# Reviewing a nanobody against a LytR/AlgR family regulator

The target was a LytR/AlgR family response regulator transcription factor from an unclassified Flavihumibacter, possibly just one domain of it. The site lay mainly on strands and took in neighbouring loops, mixing charged, polar and hydrophobic side chains.

Target sequence: MQLHELYIRNNNRRYRVALEDILLVESSNNYCRIHTTAKKSHLVRRPLEDLADKLPAEAFIRIHKSYIIGRSHIQFFEGYNVQVNDKRLPIGRAYYNELMKSMVVF

Starting nanobody (VHH): QVQLQESGGGLVQAGGSLRLSCAASGSISSFDSMGWYRQAPGKQREFVAISHNGENFYAGSVKGRFTISRDNAKNTVYLQMNSLEPEDTAVYYCNVQKGFSKYWGQGTQVTVSA

Structure prediction before any mutation:
Amino acid sequence: MQLHELYIRNNNRRYRVALEDILLVESSNNYCRIHTTAKKSHLVRRPLEDLADKLPAEAFIRIHKSYIIGRSHIQFFEGYNVQVNDKRLPIGRAYYNELMKSMVVF
Amino acid sequence: QVQLQESGGGLVQAGGSLRLSCAASGSISSFDSMGWYRQAPGKQREFVAISHNGENFYAGSVKGRFTISRDNAKNTVYLQMNSLEPEDTAVYYCNVQKGFSKYWGQGTQVTVSA
């Protein structure tokens, strides 16, 4: 069974966030910020590693100690950076080789 | 764009209280989060508290002593700081965020004397 959504707790509600709407997840100290296509964000009281373990590798890739990005929102790679929507994000040195290996390039 | 006006800093004795305020003005009237960070001399800026979608988050070192609150109608965030310790001495920065855009205040000094 493939995962299709996350539920994020806020007060007494669980808000649905579709995986396809997740642009990127950003680490912020002990919290992650999930940025969505609707220009909204959600905070999750979890380290980025926990989200990396839950998010499917076919749809998400970790590019940096501080960033996981949604593969369907990647526009292009340039040097040690990736363009996601209107944001240019750094690719960490520890992540660069595995990321390059995962691409089919013509 | 966005202007942040911080207030409420100052000198206080250990065990005392201070209340910080930060009013946001400009072209953005609703933020995903509003919060506080601090930086002590020679240290990196560290998270203190944030209010996001009606939920409050605190650094472990301030939990139970500090309370964040937010008045959306006034576009203002507050930090009530009780039981202050000398280790709380720092410049406190207001931070607001909408989407990817982060805005920072100029900072207000809090000094806690023994």

Numbering is sequential along each chain and follows no antibody scheme. All structures and binding effects here were computed, so they are plausible estimates and not measurements. Each step mutated the parent sequence, meaning the best design up to that point, and was compared with it.

## 1. Y58R

The binder's Tyr58, in CDR2, made a backbone hydrogen bond to target Tyr31. With Y58R, predicted target engagement was comparable to that of the parent sequence, which was kept. Arg58 only grazed target Arg45, suggesting that the lost bond mattered little.

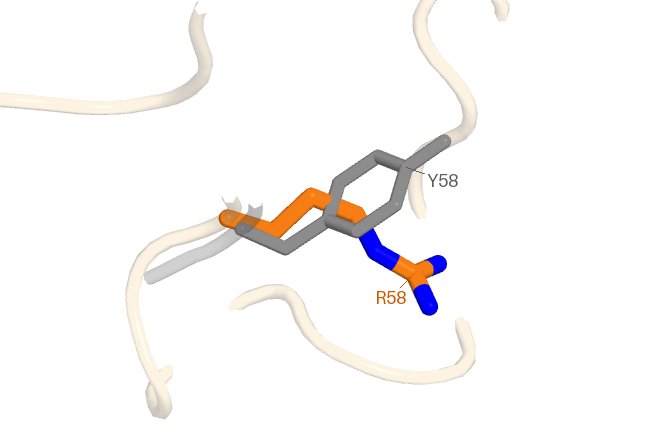
Y58R, with no target residue near enough to draw; close-ups show old side chains in gray, new ones in orange and target residues in blue. Here and below, any dashes link polar atoms that lie close in one sampled model; the discussion ignores those that don't recur across predictions.

## 2. S33E and N53Q

The binder's Ser33 (CDR1) hydrogen-bonded to target Arg33, and its Asn53 (CDR2) made a backbone hydrogen bond to target Asn10. The predicted outcome of S33E with N53Q was a loss, and both were dropped. No reliable pose emerged. Both side chains grew and may have crowded the interface, but their effects could not be separated.

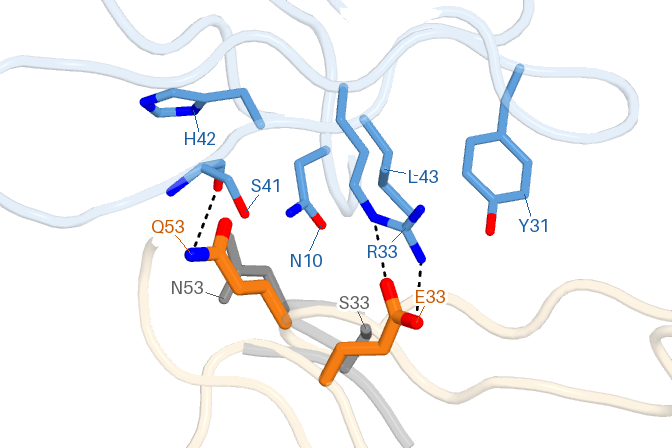
S33E and N53Q beside target Asn10, Tyr31, Arg33, Ser41, His42 and Leu43.

## 3. S33N

S33N alone replaced the serine bonded to target Arg33. The parent sequence was predicted to remain the better binder, and the variant could not be placed with confidence. Asparagine can also accept hydrogen bonds, so serine's small size may have been what suited this spot.

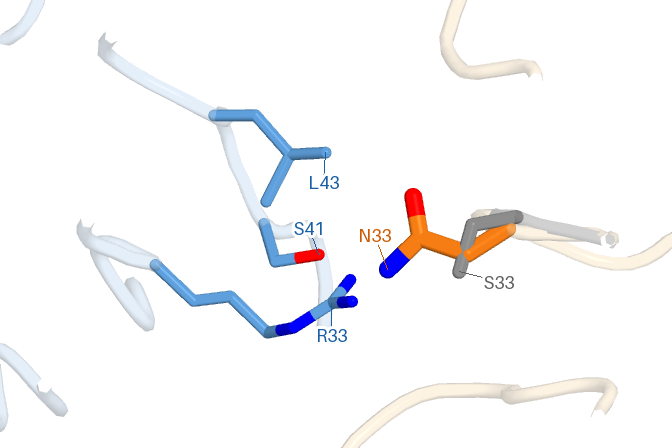
S33N, laid onto the earlier design's pose, with target Arg33, Ser41 and Leu43.

## 4. G99W

The binder's Gly99, in CDR3, made only glancing contact with target His35. Introducing G99W improved predicted binding, and the variant became the parent sequence. Trp99 packed against target Leu23, His35 and Lys39 and hydrogen-bonded to Asp86, while the binder's Phe100 gave up Leu23. The large indole ring probably covered surface that glycine had left bare.

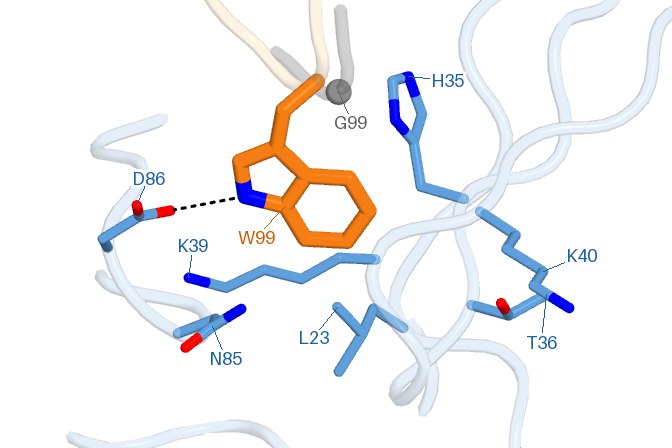
G99W among target Leu23, His35, Thr36, Lys39, Lys40, Asn85 and Asp86.

## 5. I50E and F100L

The binder's Ile50 (CDR2) rested on target Tyr31 and Leu43, and its Phe100 (CDR3) on Leu24, His35 and Lys87. Together, I50E and F100L made for a better predicted binder, and both were carried forward.

Glu50 formed a salt bridge with target Arg33, while Leu100 kept His35 and Lys87. The binder's Trp99 gained a hydrogen bond to the target's Thr36 backbone, though its Tyr37, Phe47 and Gln97 lost contacts. Charge pairing was a plausible source of the gain, but neither mutation was tested alone.

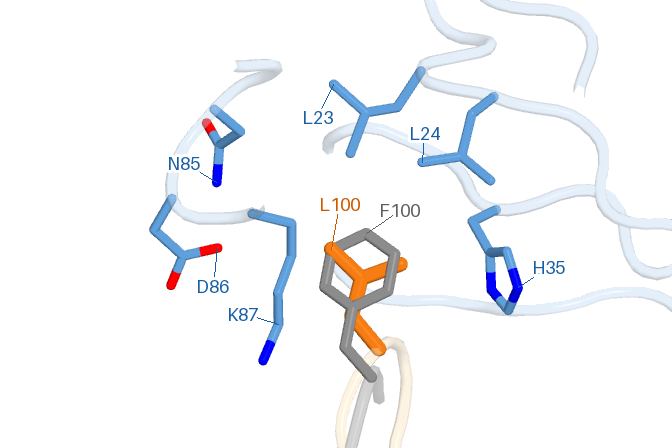
F100L with target Leu23, Leu24, His35, Asn85, Asp86 and Lys87.

## 6. F57E and Y58F

In CDR2, the binder's Phe57 lay against target Tyr31, Leu43 and Arg45, while Tyr58 just brushed Tyr31. Predicted engagement with F57E and Y58F fell far below that of the parent sequence, which stayed. No dependable pose was found. A carboxylate on a largely hydrophobic patch could have been costly even near an arginine, although Y58F may have contributed.

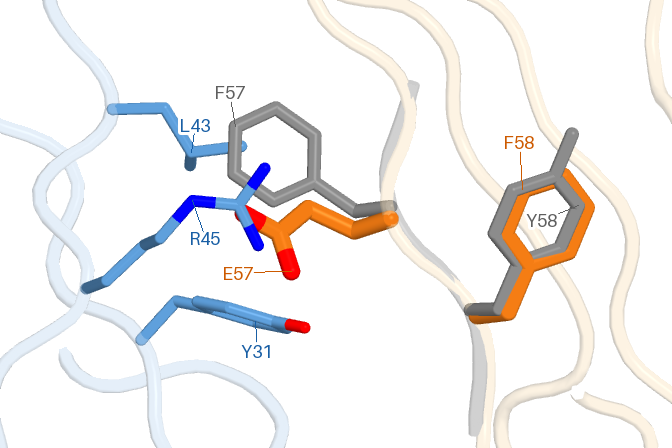
F57E and Y58F, laid onto the earlier design's pose, with target Tyr31, Leu43 and Arg45.

## 7. F57L

F57L put an aliphatic side chain in place of the ring on target Tyr31, Leu43 and Arg45. The predicted outcome was a wash, and Phe57 was retained. Leu57 packed against the same residues, so the patch seemed to need hydrophobic bulk more than aromaticity.

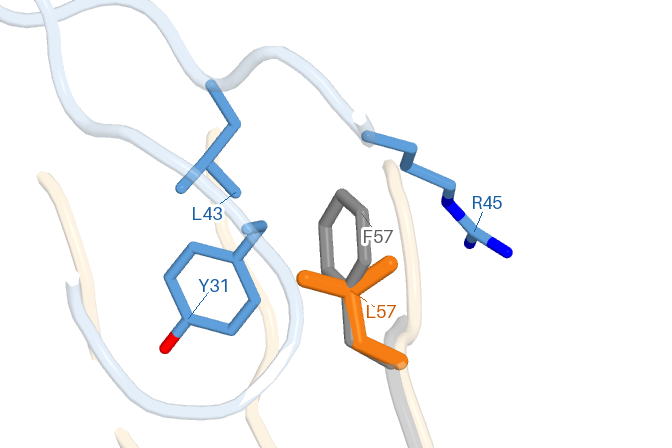
F57L against target Tyr31, Leu43 and Arg45.

## 8. N53Y

N53Y altered the binder residue whose backbone bonded to target Asn10. The parent sequence was expected to bind better and was kept. Tyr53 lost that bond and only skimmed target Asn10, Asn11, Lys40 and Ser41. The ring may have displaced the loop without finding a surface to settle on.

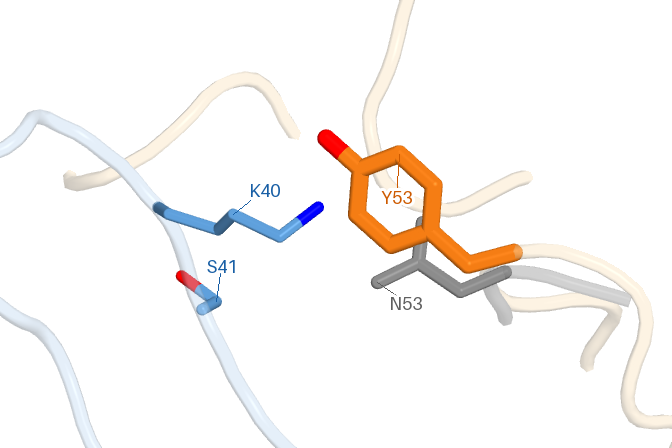
N53Y near target Lys40 and Ser41.

## 9. F57P

F57P also replaced the ring covering target Tyr31, Leu43 and Arg45. It impaired predicted binding and was discarded. Pro57 reached only Leu43, and the binder's Glu55, Asn56 and Trp99 lost hydrogen bonds to target Asn10, Arg45 and Thr36, respectively. Proline was probably too short for the patch, and its rigid backbone may have distorted CDR2.

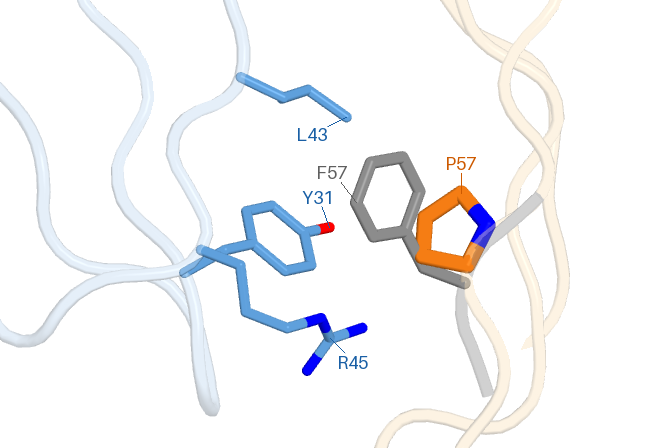
F57P with target Tyr31, Leu43 and Arg45.

## 10. F57W and W99Y

The binder's Phe57 sat on its usual patch, while Trp99 now packed on target Leu23, Lys39 and Lys40 and bonded to the Thr36 backbone. F57W with W99Y made for a worse predicted binder, and neither was kept. Trp57 preserved the phenylalanine's contacts, but Tyr99 held only Lys39. Reduced coverage by CDR3 was one possible cause, though the binder's Asn53 and Asn56 also lost backbone hydrogen bonds in CDR2.

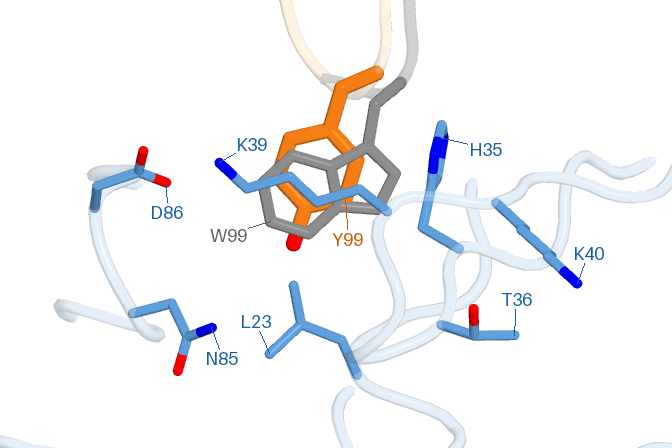
W99Y among target Leu23, His35, Thr36, Lys39, Lys40, Asn85 and Asp86.

## 11. Y58P and L100F

The binder's Tyr58 made marginal contact with target Tyr31, and Leu100 packed against His35 and Lys87. Y58P with L100F sharply reduced predicted engagement, leaving the parent sequence in place. Pro58 made no lasting contact, Phe100 added target Leu24, and the binder's Trp99 lost its bond to Thr36. Earlier parent sequences had carried Phe100, so backbone strain from proline was a reasonable but unconfirmed suspect.

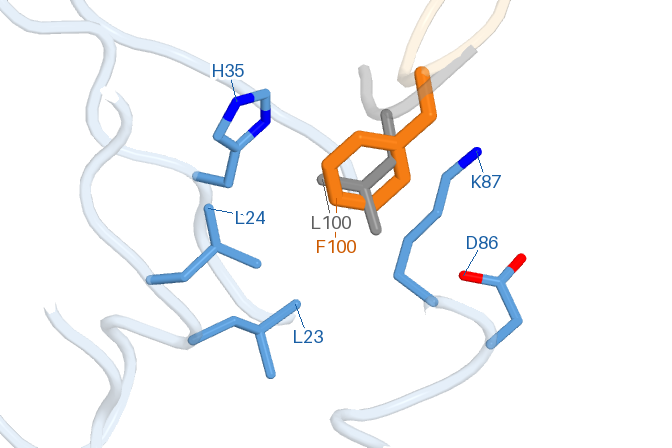
L100F with target Leu23, Leu24, His35, Asp86 and Lys87.

## 12. Y58W and L100S

Y58W enlarged the binder residue at the edge of target Tyr31, and L100S shortened the one on His35 and Lys87. The predicted outcome was a large loss, and both were rejected. The complex had no trustworthy pose. Serine may have removed useful hydrophobic packing, or tryptophan may have fitted poorly.

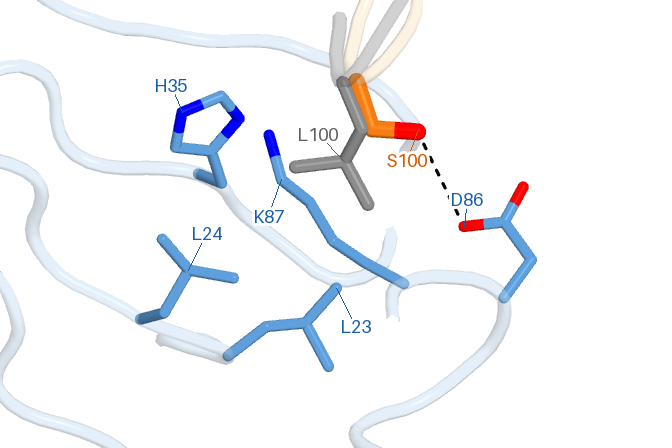
L100S with target Leu23, Leu24, His35, Asp86 and Lys87.

## 13. L100I

L100I swapped the leucine on target His35 and Lys87 for its isomer. The parent sequence was predicted to bind better and stayed. Ile100 touched the same residues, so the contacts did not explain the loss. Branching closer to the backbone may have suited the loop less well.

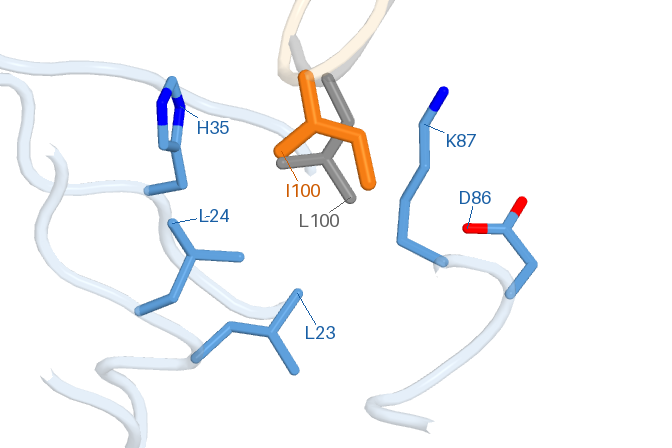
L100I with target Leu23, Leu24, His35, Asp86 and Lys87.

## 14. F31D

The binder's Phe31, in CDR1, had no consistent contact with the target. F31D improved predicted binding and gave a new parent sequence. Asp31 only brushed target Lys40. Elsewhere, the binder's Gln97 gained a hydrogen bond to target Glu26 and packing on Arg33, and Leu100 traded packing on Lys87 for a backbone hydrogen bond, while His52 and Glu55 lost some packing. Replacing an unused hydrophobic ring with a negative charge near a lysine may have helped, although no salt bridge appeared.

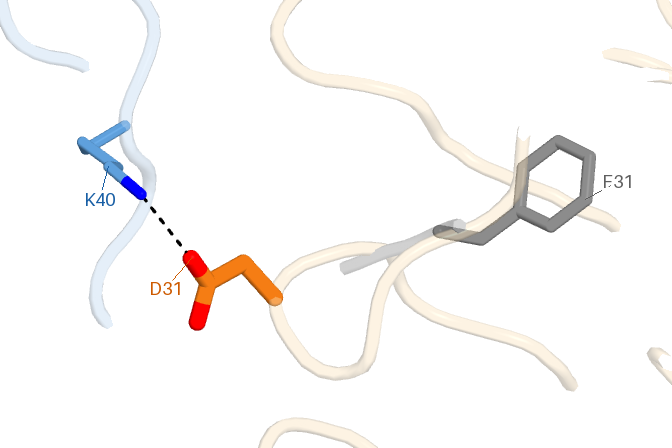
F31D near target Lys40, with the old binder laid onto the new pose.

## 15. Y58M

By now, the binder's Tyr58 had no stable contact with the target. Y58M made for an essentially unchanged predicted binder and was not adopted. Met58 did not engage the target either, consistent with a peripheral position.

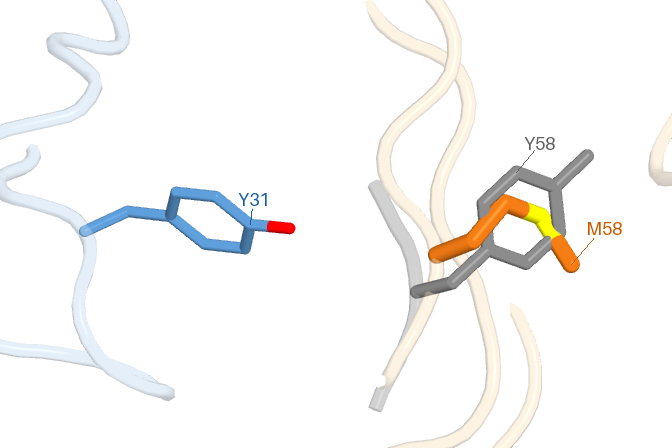
Y58M near target Tyr31.

## 16. N56E

The binder's Asn56, in CDR2, made a backbone hydrogen bond to target Arg45. With N56E, predicted engagement was comparable to that of the parent sequence, which was retained. Glu56 kept the bond and added no salt bridge, probably because this position met the target through its main chain.

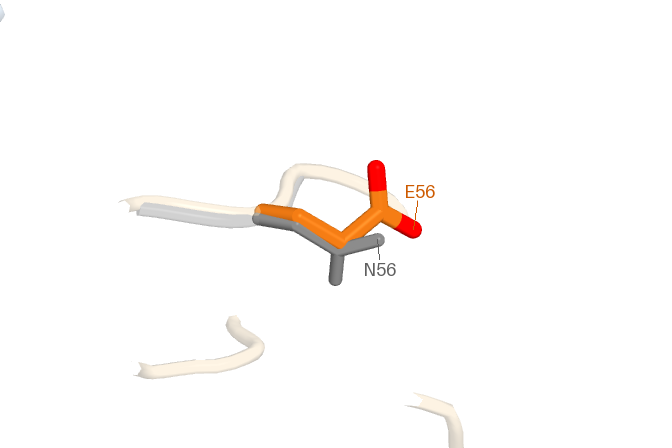
N56E, with no target residue near enough to draw.

## The best design and what the target wants

The best design came from step 14 and carried F31D, I50E, G99W and F100L. It was predicted to bind far better than the starting nanobody, with a confidently modelled interface.

Final sequence: QVQLQESGGGLVQAGGSLRLSCAASGSISSDDSMGWYRQAPGKQREFVAESHNGENFYAGSVKGRFTISRDNAKNTVYLQMNSLEPEDTAVYYCNVQKWLSKYWGQGTQVTVSA

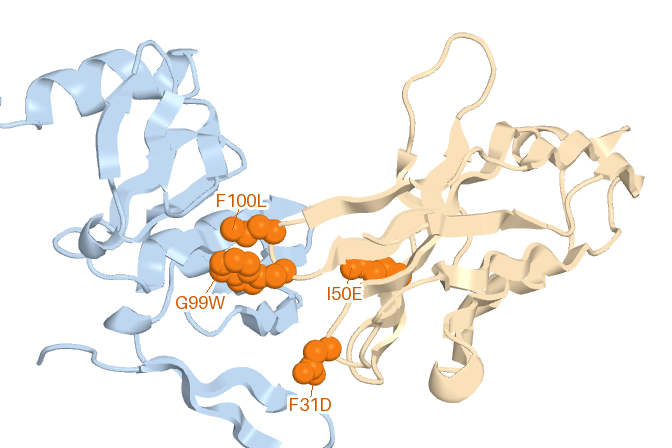
The whole final complex, with the target in pale blue, the binder in pale orange and side chains that differ from the start as orange spheres.

The predictions favored hydrophobic cover in two places. In CDR3, tryptophan at binder position 99 spanned target Leu23, His35, Lys39 and Lys40, and leucine at 100 lay on Leu24 and His35. In CDR2, phenylalanine or leucine at 57 suited target Tyr31, Leu43 and Arg45.

Between these patches, the preferred design met target Arg33 with a small serine at 33, a glutamate at 50 and a glutamine at 97, although Glu50 and Leu100 were only ever introduced together. Aspartate was favored over phenylalanine at binder position 31, near target Lys40. Other modelled contacts were never varied: salt bridges from binder Glu55 to target Arg45 and from Lys102 to Glu26, His52 on target Ser41 and Leu43, and framework Tyr37 and Phe47 on target Asn29.

The predictions argued against asparagine at binder position 33, tyrosine at 53, proline at 57 and isoleucine at 100. Glutamate at 57, tyrosine at 99, serine at 100 and proline at 58 deserved caution, but each appeared only alongside another mutation. Single mutations at 56 and 58 offered no predicted gain.